User: The target is a bacterial plasmid stabilization protein, possibly just one domain of it.

Target sequence: MIEIVWGPRFKRAYKKKLKQYPEIKQQLSAALNLFAKNPYHPLLKTHKLGGPLKWNYAFSLGYDLRVVFKFLDKEEVFLETIGTHEEVY

Starting nanobody: QVQLQESGGGLVQPGGSLRLSCAASGFTIDDYDVGWFRQAPGKEREFVAASLDSEIYTNYADSVKGRFTISTDNAKNTVYLQMNSLNSGDTAVYYCAAGTQYYWNRFRIDRYKYWGQGTQVTVSS

Structure prediction before any mutation:
């Protein structure tokens, strides 16, 4: 299983989104369960980012939200932030 | 100086309840992964419960799920563990711990930097 580290920017951004969209608590929990088993699970729509974010990946939640992350190694990822397409890109 | 101080342990009958407290000083509990671990004599220290933030996320070991509830009081900078329906398997020293990085899917003991001295919980008839 992949170990998932919550970065400080991710925690702050998630708190803001949770107030706006309380339902994302369950959505994120379900997504992280799938992610820990398979980061490329089809439901996550995981993809690599480009340009200034070329070392980052993102997976999708509801409400046009993405979770941006990077691999620390093959078995460990770091969650960078969460936001809408426009907030992230 | 970061300090954690547990309290509230004691002797309780099977089926009984206890509430443990973990008072923190030198840091704000809302900024850390704060959790409870326990260690029975001759056993490894094991994860019991953790809170990522007072509002965001709580997690429990399967063995205590539904019986134990972690909560926080940010005004008092204190984390609580409400333990209900206690059985002999819950007898242990309970430790409060704080980590500087949150690990969502694994609550590894080596990720917790600060530890209290522990409080004994004994469940016996």
């Amino acid at each position: 299983m992949i170990e998932i580290v919550w970065g400080p920017r991710f925690k702050r951004a998630y708190k803001k989104k949770l107030k706006q969209y309380p339902e994302i608590k369950q959505q994120l929990s379900a997504a992280l369960n799938l992610f820990a088993k398979n980061p490329y699970h089809p439901l996550l729509k995981t993809h690599k980012l480009g340009g200034p974010l070329k070392w980052n990946y993102a997976f999708s939640l509801g409400y046009d939200l993405r979770v941006v992350f990077k691999f620390l190694d093959k078995e460990e990822v770091f969650l960078e932030t969460i936001g809408t397409h426009e907030e992230v890109y | 100086q970061v300090q954690l101080q547990e309290s509230g342990g004691g002797l309780v009958q099977p089926g009984g309840s206890l509430r443990l407290s973990c008072a923190a000083s030198g840091f704000t509990i809302d900024d850390y992964d704060v959790g409870w671990f326990r260690q029975a004599p001759g056993k490894e220290r094991e994860f019991v419960a953790a809170s990522l933030d007072s509002e965001i996320y709580t997690n429990y070991a399967d063995s205590v799920k539904g019986r134990f509830t972690i909560s926080t009081d940010n005004a008092k900078n204190t984390v609580y563990l409400q333990m209900n329906s206690l059985n002999s398997g819950d007898t242990a020293v309970y430790y409060c711990a704080a980590g500087t990085q949150y690990y969502w899917n694994r609550f590894r003991i080596d990720r917790y930097k600060y530890w209290g001295q522990g409080t004994q919980v004994t469940v016996s008839s």

Where is the site?

Reply: It spans the target's strand from Glu3 to Trp6 and helical residues including Lys11, Tyr14, Lys15, Lys25, Ser29 and Leu32. Numbering is sequential along each chain, not by antibody convention. All structures and binding effects here are computed, not measured.

User: What do the nanobody mutations Ile56Val and Trp104Leu do? Ile56, in CDR2, contacts target Tyr14, Lys15 and Lys25. Trp104, in CDR3, pairs backbones with target Ile4 and lies against Trp6 and Leu32.

Reply: This candidate is a poorer predicted binder, with no reliable placement. Both side chains shrink, probably leaving hydrophobic surface uncovered.

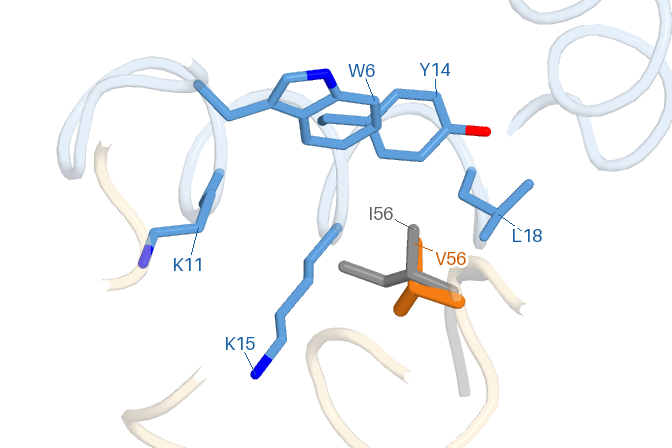
Ile56Val overlaid on the earlier pose near target Tyr14 and Lys15, with the old side chain gray, the new orange and target residues blue. The close-ups each come from a single predicted structure, whose polar contacts are dashed; the text goes by what most predictions agree on, which may be fewer bonds.

User: And Leu52Arg with Ile56Tyr? Leu52 rests against target Trp6, and Ile56 against Tyr14 and Lys15.

Reply: They are expected to reduce affinity, and the pose becomes uncertain. Nearby target lysines may repel arginine, and tyrosine may not fit.

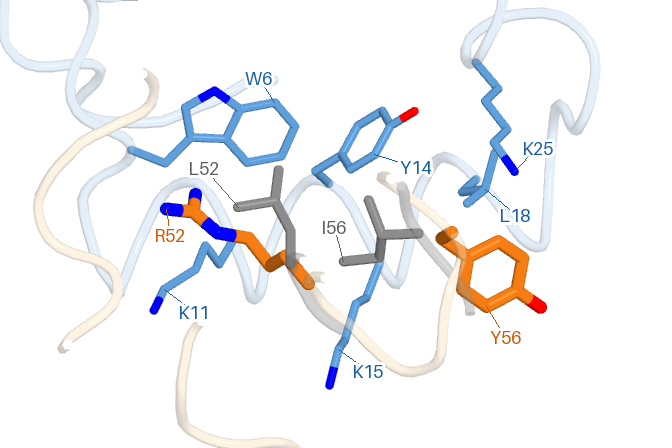
Leu52Arg and Ile56Tyr overlaid on the earlier pose near target Trp6, Tyr14 and Lys15.

User: What about Asp31Val with Tyr102Asp? Asp31 grazes target Lys11, while Tyr102 lies against target Trp6 and pairs with its backbone.

Reply: The candidate is expected to be a weaker binder and has no dependable pose. Aspartate probably makes a poor neighbor for the tryptophan ring.

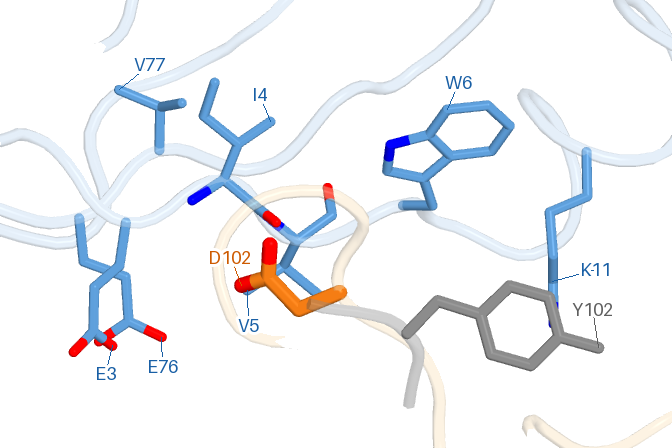
Tyr102Asp overlaid on the earlier pose near target Val5 and Trp6.

User: And Tyr102Ile with Arg106Ser? The old residues contact target Trp6 and Glu3, respectively.

Reply: This is a better predicted binder and becomes the baseline. Ile102 keeps both kinds of Trp6 contact, Ser106 hydrogen-bonds to Glu3, and nanobody Asp30 gains a salt bridge with target Lys11. Branched isoleucine may suit strand pairing, though either mutation could be responsible.

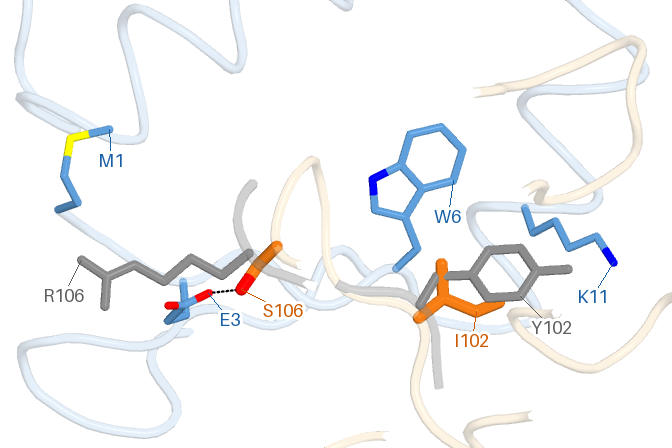
Tyr102Ile and Arg106Ser with target Glu3, Trp6 and Lys11.

User: How about Gln101Leu with Trp104Leu? Gln101 brushes target Val5, and Trp104 nestles among target Ile4, Trp6, Ser29 and Leu32.

Reply: Affinity is expected to fall, and no clear pose emerges. Trp104Leu recurs here, suggesting leucine cannot fill the ring's space.

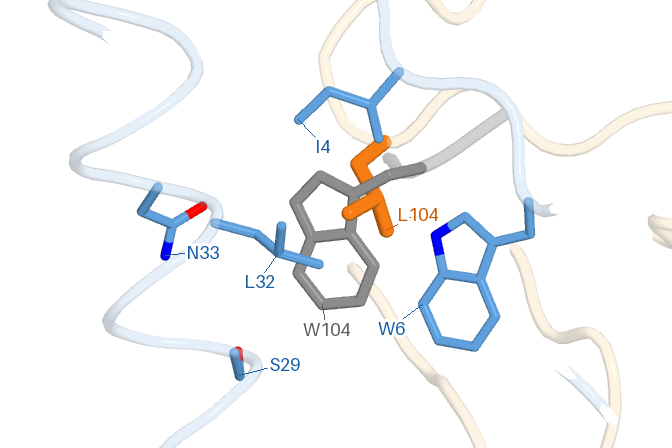
Trp104Leu with target Ile4, Trp6 and Leu32.

User: Ile102 sits against target Trp6, and Asn105 just reaches target Asn33. What of Ile102Thr with Asn105Asp?

Reply: They give a far poorer predicted binder that cannot be placed reliably. Threonine offers less hydrophobic surface, and target Glu3 may repel aspartate.

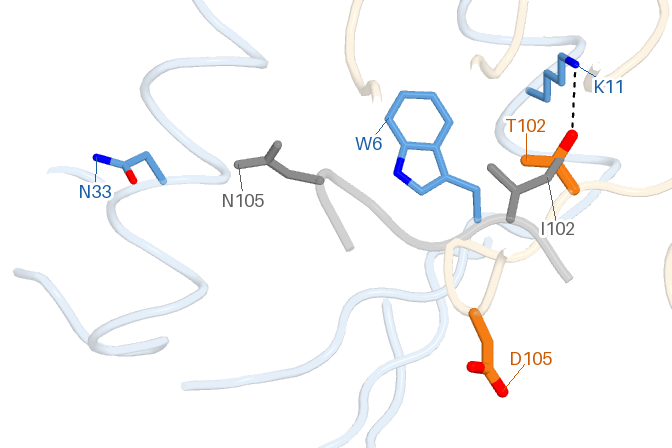
Ile102Thr and Asn105Asp with target Trp6 and Asn33.

User: And Asp53Gln with Arg108Ile? Asp53 forms a salt bridge with target Lys15, while Arg108 skims target Glu3.

Reply: Expect a much weaker binder, with an unresolved pose. Each mutation removes a charge complementary to the target, which may explain it.

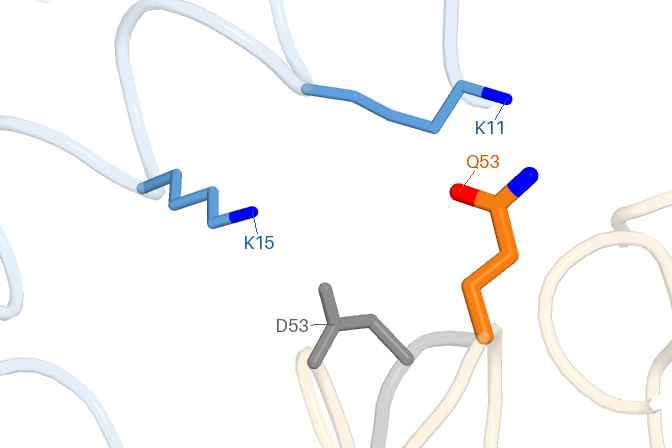
Asp53Gln with target Lys11 and Lys15.

User: What about Tyr103Arg with Trp104Asp? Tyr103 covers target Glu3 and Val5, and Trp104 contacts target Ile4, Trp6 and Leu32.

Reply: The pair is expected to reduce affinity sharply, leaving no trustworthy pose. Charges replace both rings, probably a poor match for this largely hydrophobic surface.

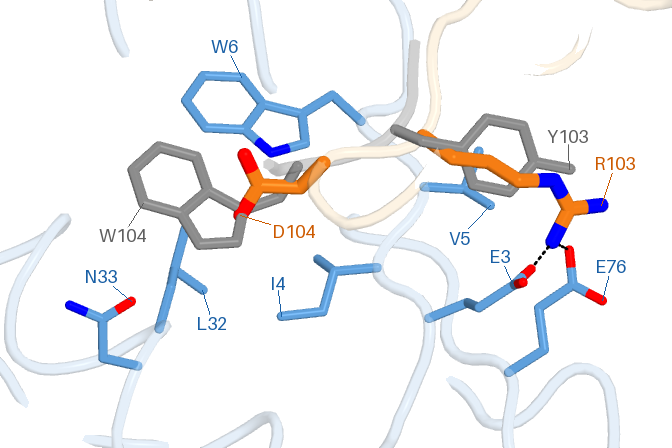
Tyr103Arg and Trp104Asp with target Ile4, Val5, Trp6 and Leu32.

User: And Ile102Arg with Arg111Gly? Ile102 adjoins target Trp6, and Arg111 forms a salt bridge with target Glu3.

Reply: This is a much poorer predicted binder, without a convincing placement. A positive charge near target Lys11 could be costly, though the effect of glycine cannot be separated.

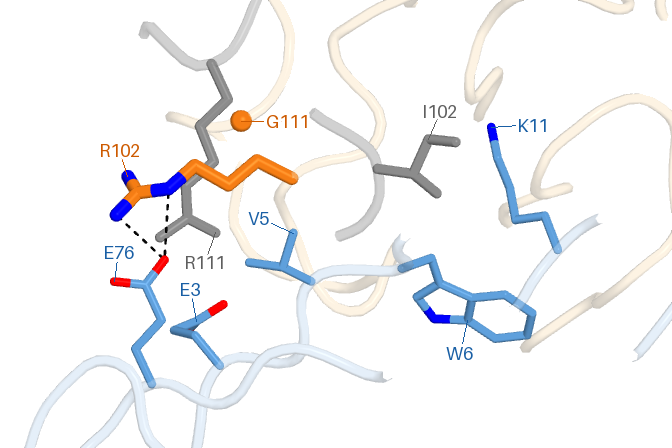
Ile102Arg and Arg111Gly with target Glu3, Trp6 and Lys11.

User: Leu52 touches target Trp6 and Lys11, and Ser106 hydrogen-bonds to target Glu3. How do Leu52Glu and Ser106Asn fare?

Reply: Weaker binding is expected, and the pose is unclear. Even beside lysine, position 52 may need a nonpolar side chain.

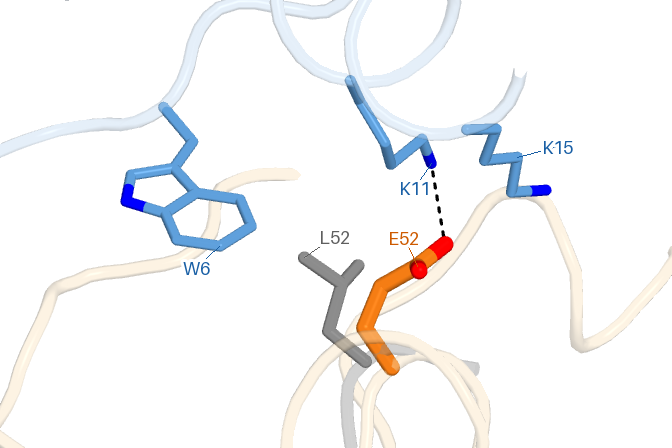
Leu52Glu with target Trp6, Lys11 and Lys15.

User: What about Glu55Phe with Ile102Leu? Glu55 has a backbone-mediated hydrogen bond with target Lys25, and Ile102 lies against target Trp6.

Reply: They are expected to reduce affinity. Phe55 only grazes Lys25, while Leu102 keeps the backbone pairing but leans on target Lys11 instead of Trp6. Either loss could matter.

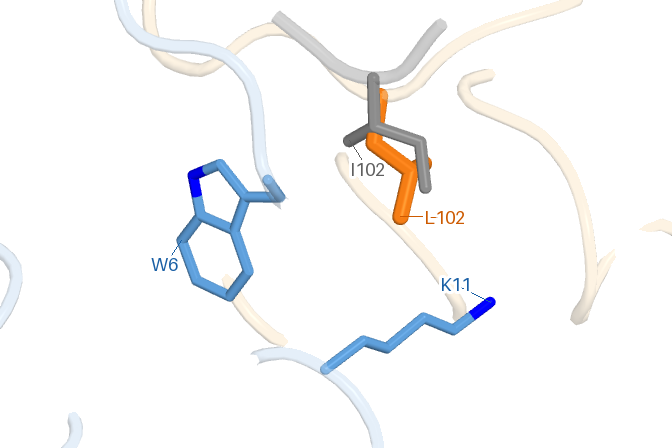
Ile102Leu with target Trp6 and Lys11.

User: And Asp30Arg with Arg111Tyr? The old residues form salt bridges with target Lys11 and Glu3, respectively.

Reply: The result is a poorer predicted binder. Both bridges disappear, with Arg30 just reaching target Lys15 and Tyr111 skimming Glu3. Arginine facing lysines is a plausible cause.

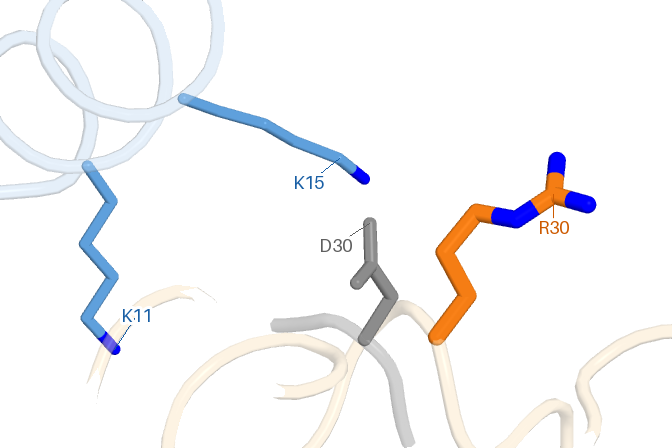
Asp30Arg with target Lys11 and Lys15.

User: Neither Tyr57 nor Thr100 contacts the target consistently. What do Tyr57Arg and Thr100Asp do?

Reply: They are expected to enhance affinity and join the baseline. Neither new residue makes steady contact, so the effect may be indirect. Nanobody Asn105 gains hydrogen bonds to the backbone of target Ile2 and Ile4, and Tyr103 settles against target Glu76.

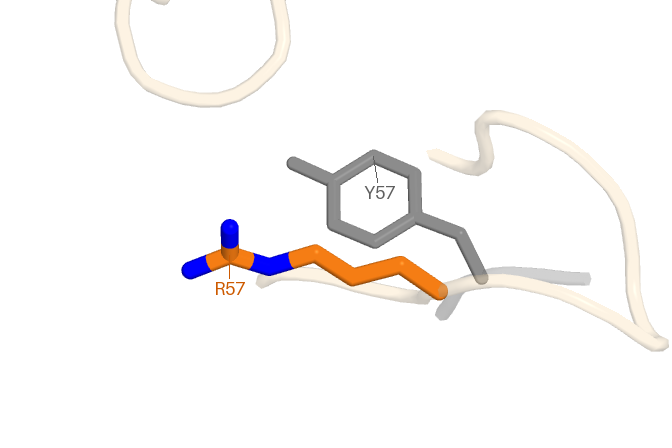
Tyr57Arg, with no target residue close enough to draw.

User: How about Glu55Gln with Ile102Pro? Glu55 hydrogen-bonds with target Lys25, and Ile102 pairs backbones with target Trp6.

Reply: A far weaker binder is expected, with no credible pose. Proline lacks a backbone NH and probably disrupts the strand pairing.

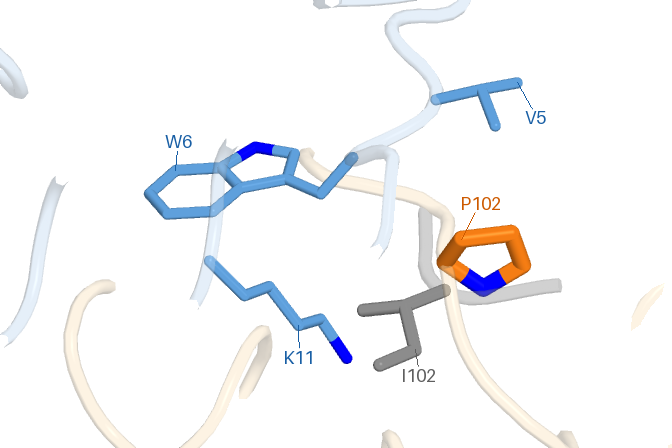
Ile102Pro with target Val5, Trp6 and Lys11.

User: And Leu52Trp with Trp104Lys? Both old residues touch target Trp6, and Trp104 also contacts target Ile4, Ser29 and Leu32.

Reply: This is a far poorer predicted binder, and its pose shifts. Trp52 reaches target Trp6, Lys11 and Tyr14, but Lys104 only hydrogen-bonds to target Asn33. Losing the hydrophobic contacts and backbone pairing at 104 probably outweighs any gain.

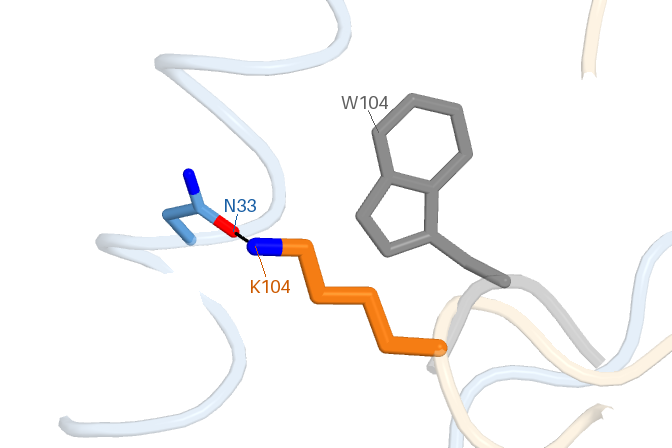
Trp104Lys near target Asn33, with the old binder overlaid on the new pose.

User: What about Ile56Leu with Asn105Ser? Ile56 contacts target Trp6, Lys11, Tyr14 and Lys15, while Asn105 bonds to the backbone of target Ile2 and Ile4.

Reply: The candidate is expected to be a stronger binder and becomes the baseline. Leu56 keeps Trp6 and Tyr14 and reaches target Lys25 and Ser29. Ser105 hydrogen-bonds with Ile2 and target Glu3. A better fit at either position may offset nanobody Asp30 losing its Lys11 salt bridge.

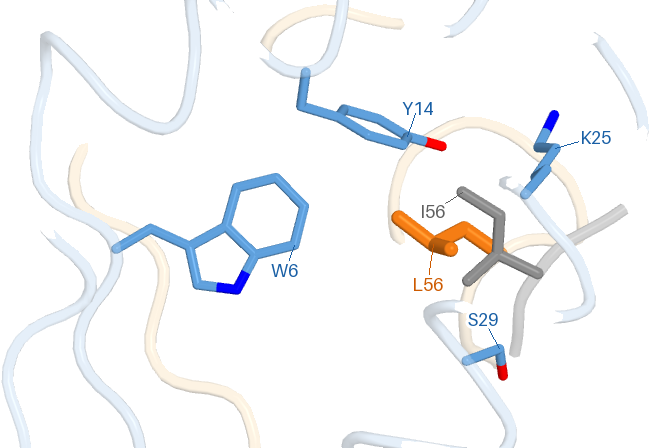
Ile56Leu near target Trp6, Tyr14, Lys25 and Ser29, with the old binder overlaid on the new pose.

User: And Asp33Met with Asp110Glu? Neither nanobody aspartate has a steady target contact.

Reply: They are expected to reduce affinity greatly. The new residues make no steady contact either, so direct contacts do not explain it. Nanobody Leu52 loses target Trp6 and Asp53 loses target Tyr14, perhaps through altered loop shape.

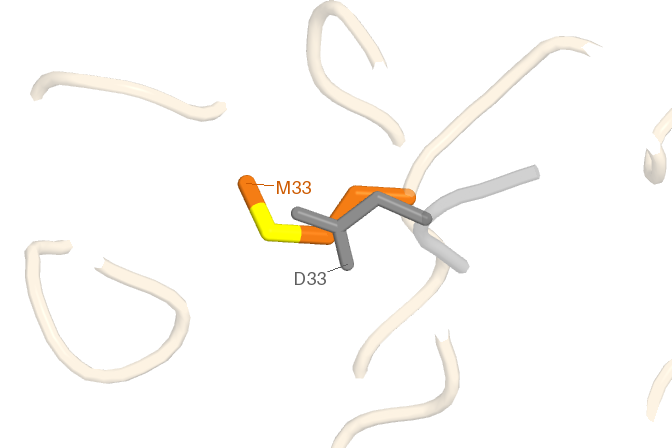
Asp33Met, with no target residue close enough to draw.

User: Gln101 hydrogen-bonds to the backbone of target Trp6, and Arg111 forms a salt bridge with target Glu3. What of Gln101Val with Arg111Tyr?

Reply: They yield a better predicted binder, the new baseline. Val101 only brushes target Val5 and Trp6, Tyr111 grazes Glu3, and nanobody Asp53 loses its bridge to target Lys15. The contacts do not explain the gain, although valine may favor the strand conformation.

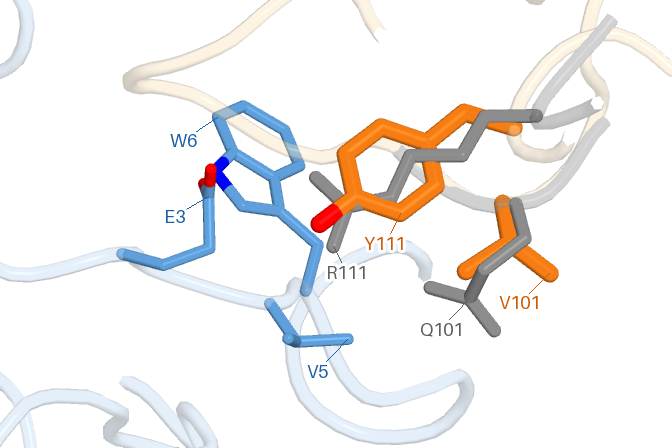
Gln101Val and Arg111Tyr with target Glu3, Val5 and Trp6.

User: Which design is best overall?

Reply: That baseline is a far better predicted binder than the start, with a confidently modelled interface. It carries Ile56Leu, Tyr57Arg, Thr100Asp, Gln101Val, Tyr102Ile, Asn105Ser, Arg106Ser and Arg111Tyr.

Final nanobody: QVQLQESGGGLVQPGGSLRLSCAASGFTIDDYDVGWFRQAPGKEREFVAASLDSELRTNYADSVKGRFTISTDNAKNTVYLQMNSLNSGDTAVYYCAAGDVIYWSSFRIDYYKYWGQGTQVTVSS

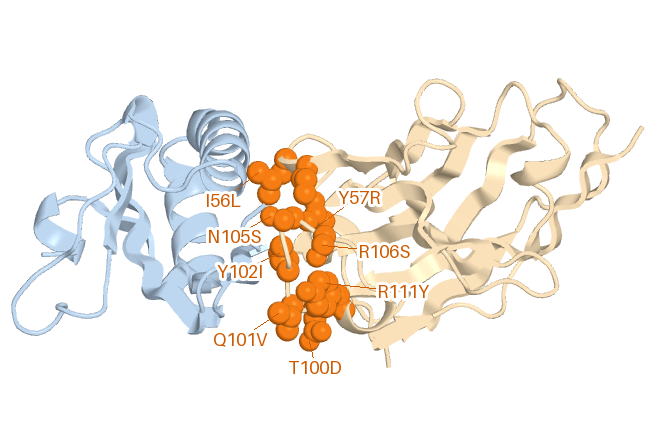
The final complex, with the target pale blue, the binder pale orange and side chains that differ from the start as orange spheres.

User: What does this target want from a binder?

Reply: Mutations came in pairs, so individual preferences are inferred. The predictions favor a CDR3 that pairs with the target's strand through Ile102 and Trp104, with Tyr103 over target Val5 and the large Trp104 ring among target Ile4, Trp6 and Leu32. Small, polar serines at 105 and 106 suit target Glu3, whereas the Arg111 salt bridge appears dispensable. In CDR2, leucines at 52 and 56 cover target Trp6, and nanobody Asp31 and Asp53 complement target Lys15 and Lys25.

The predictions argue against replacing Trp104, putting polar residues or proline at 102, charging position 52, or facing the target's lysines with arginine. They also favor keeping nanobody Asp33 and Asp110, although neither steadily touches the target.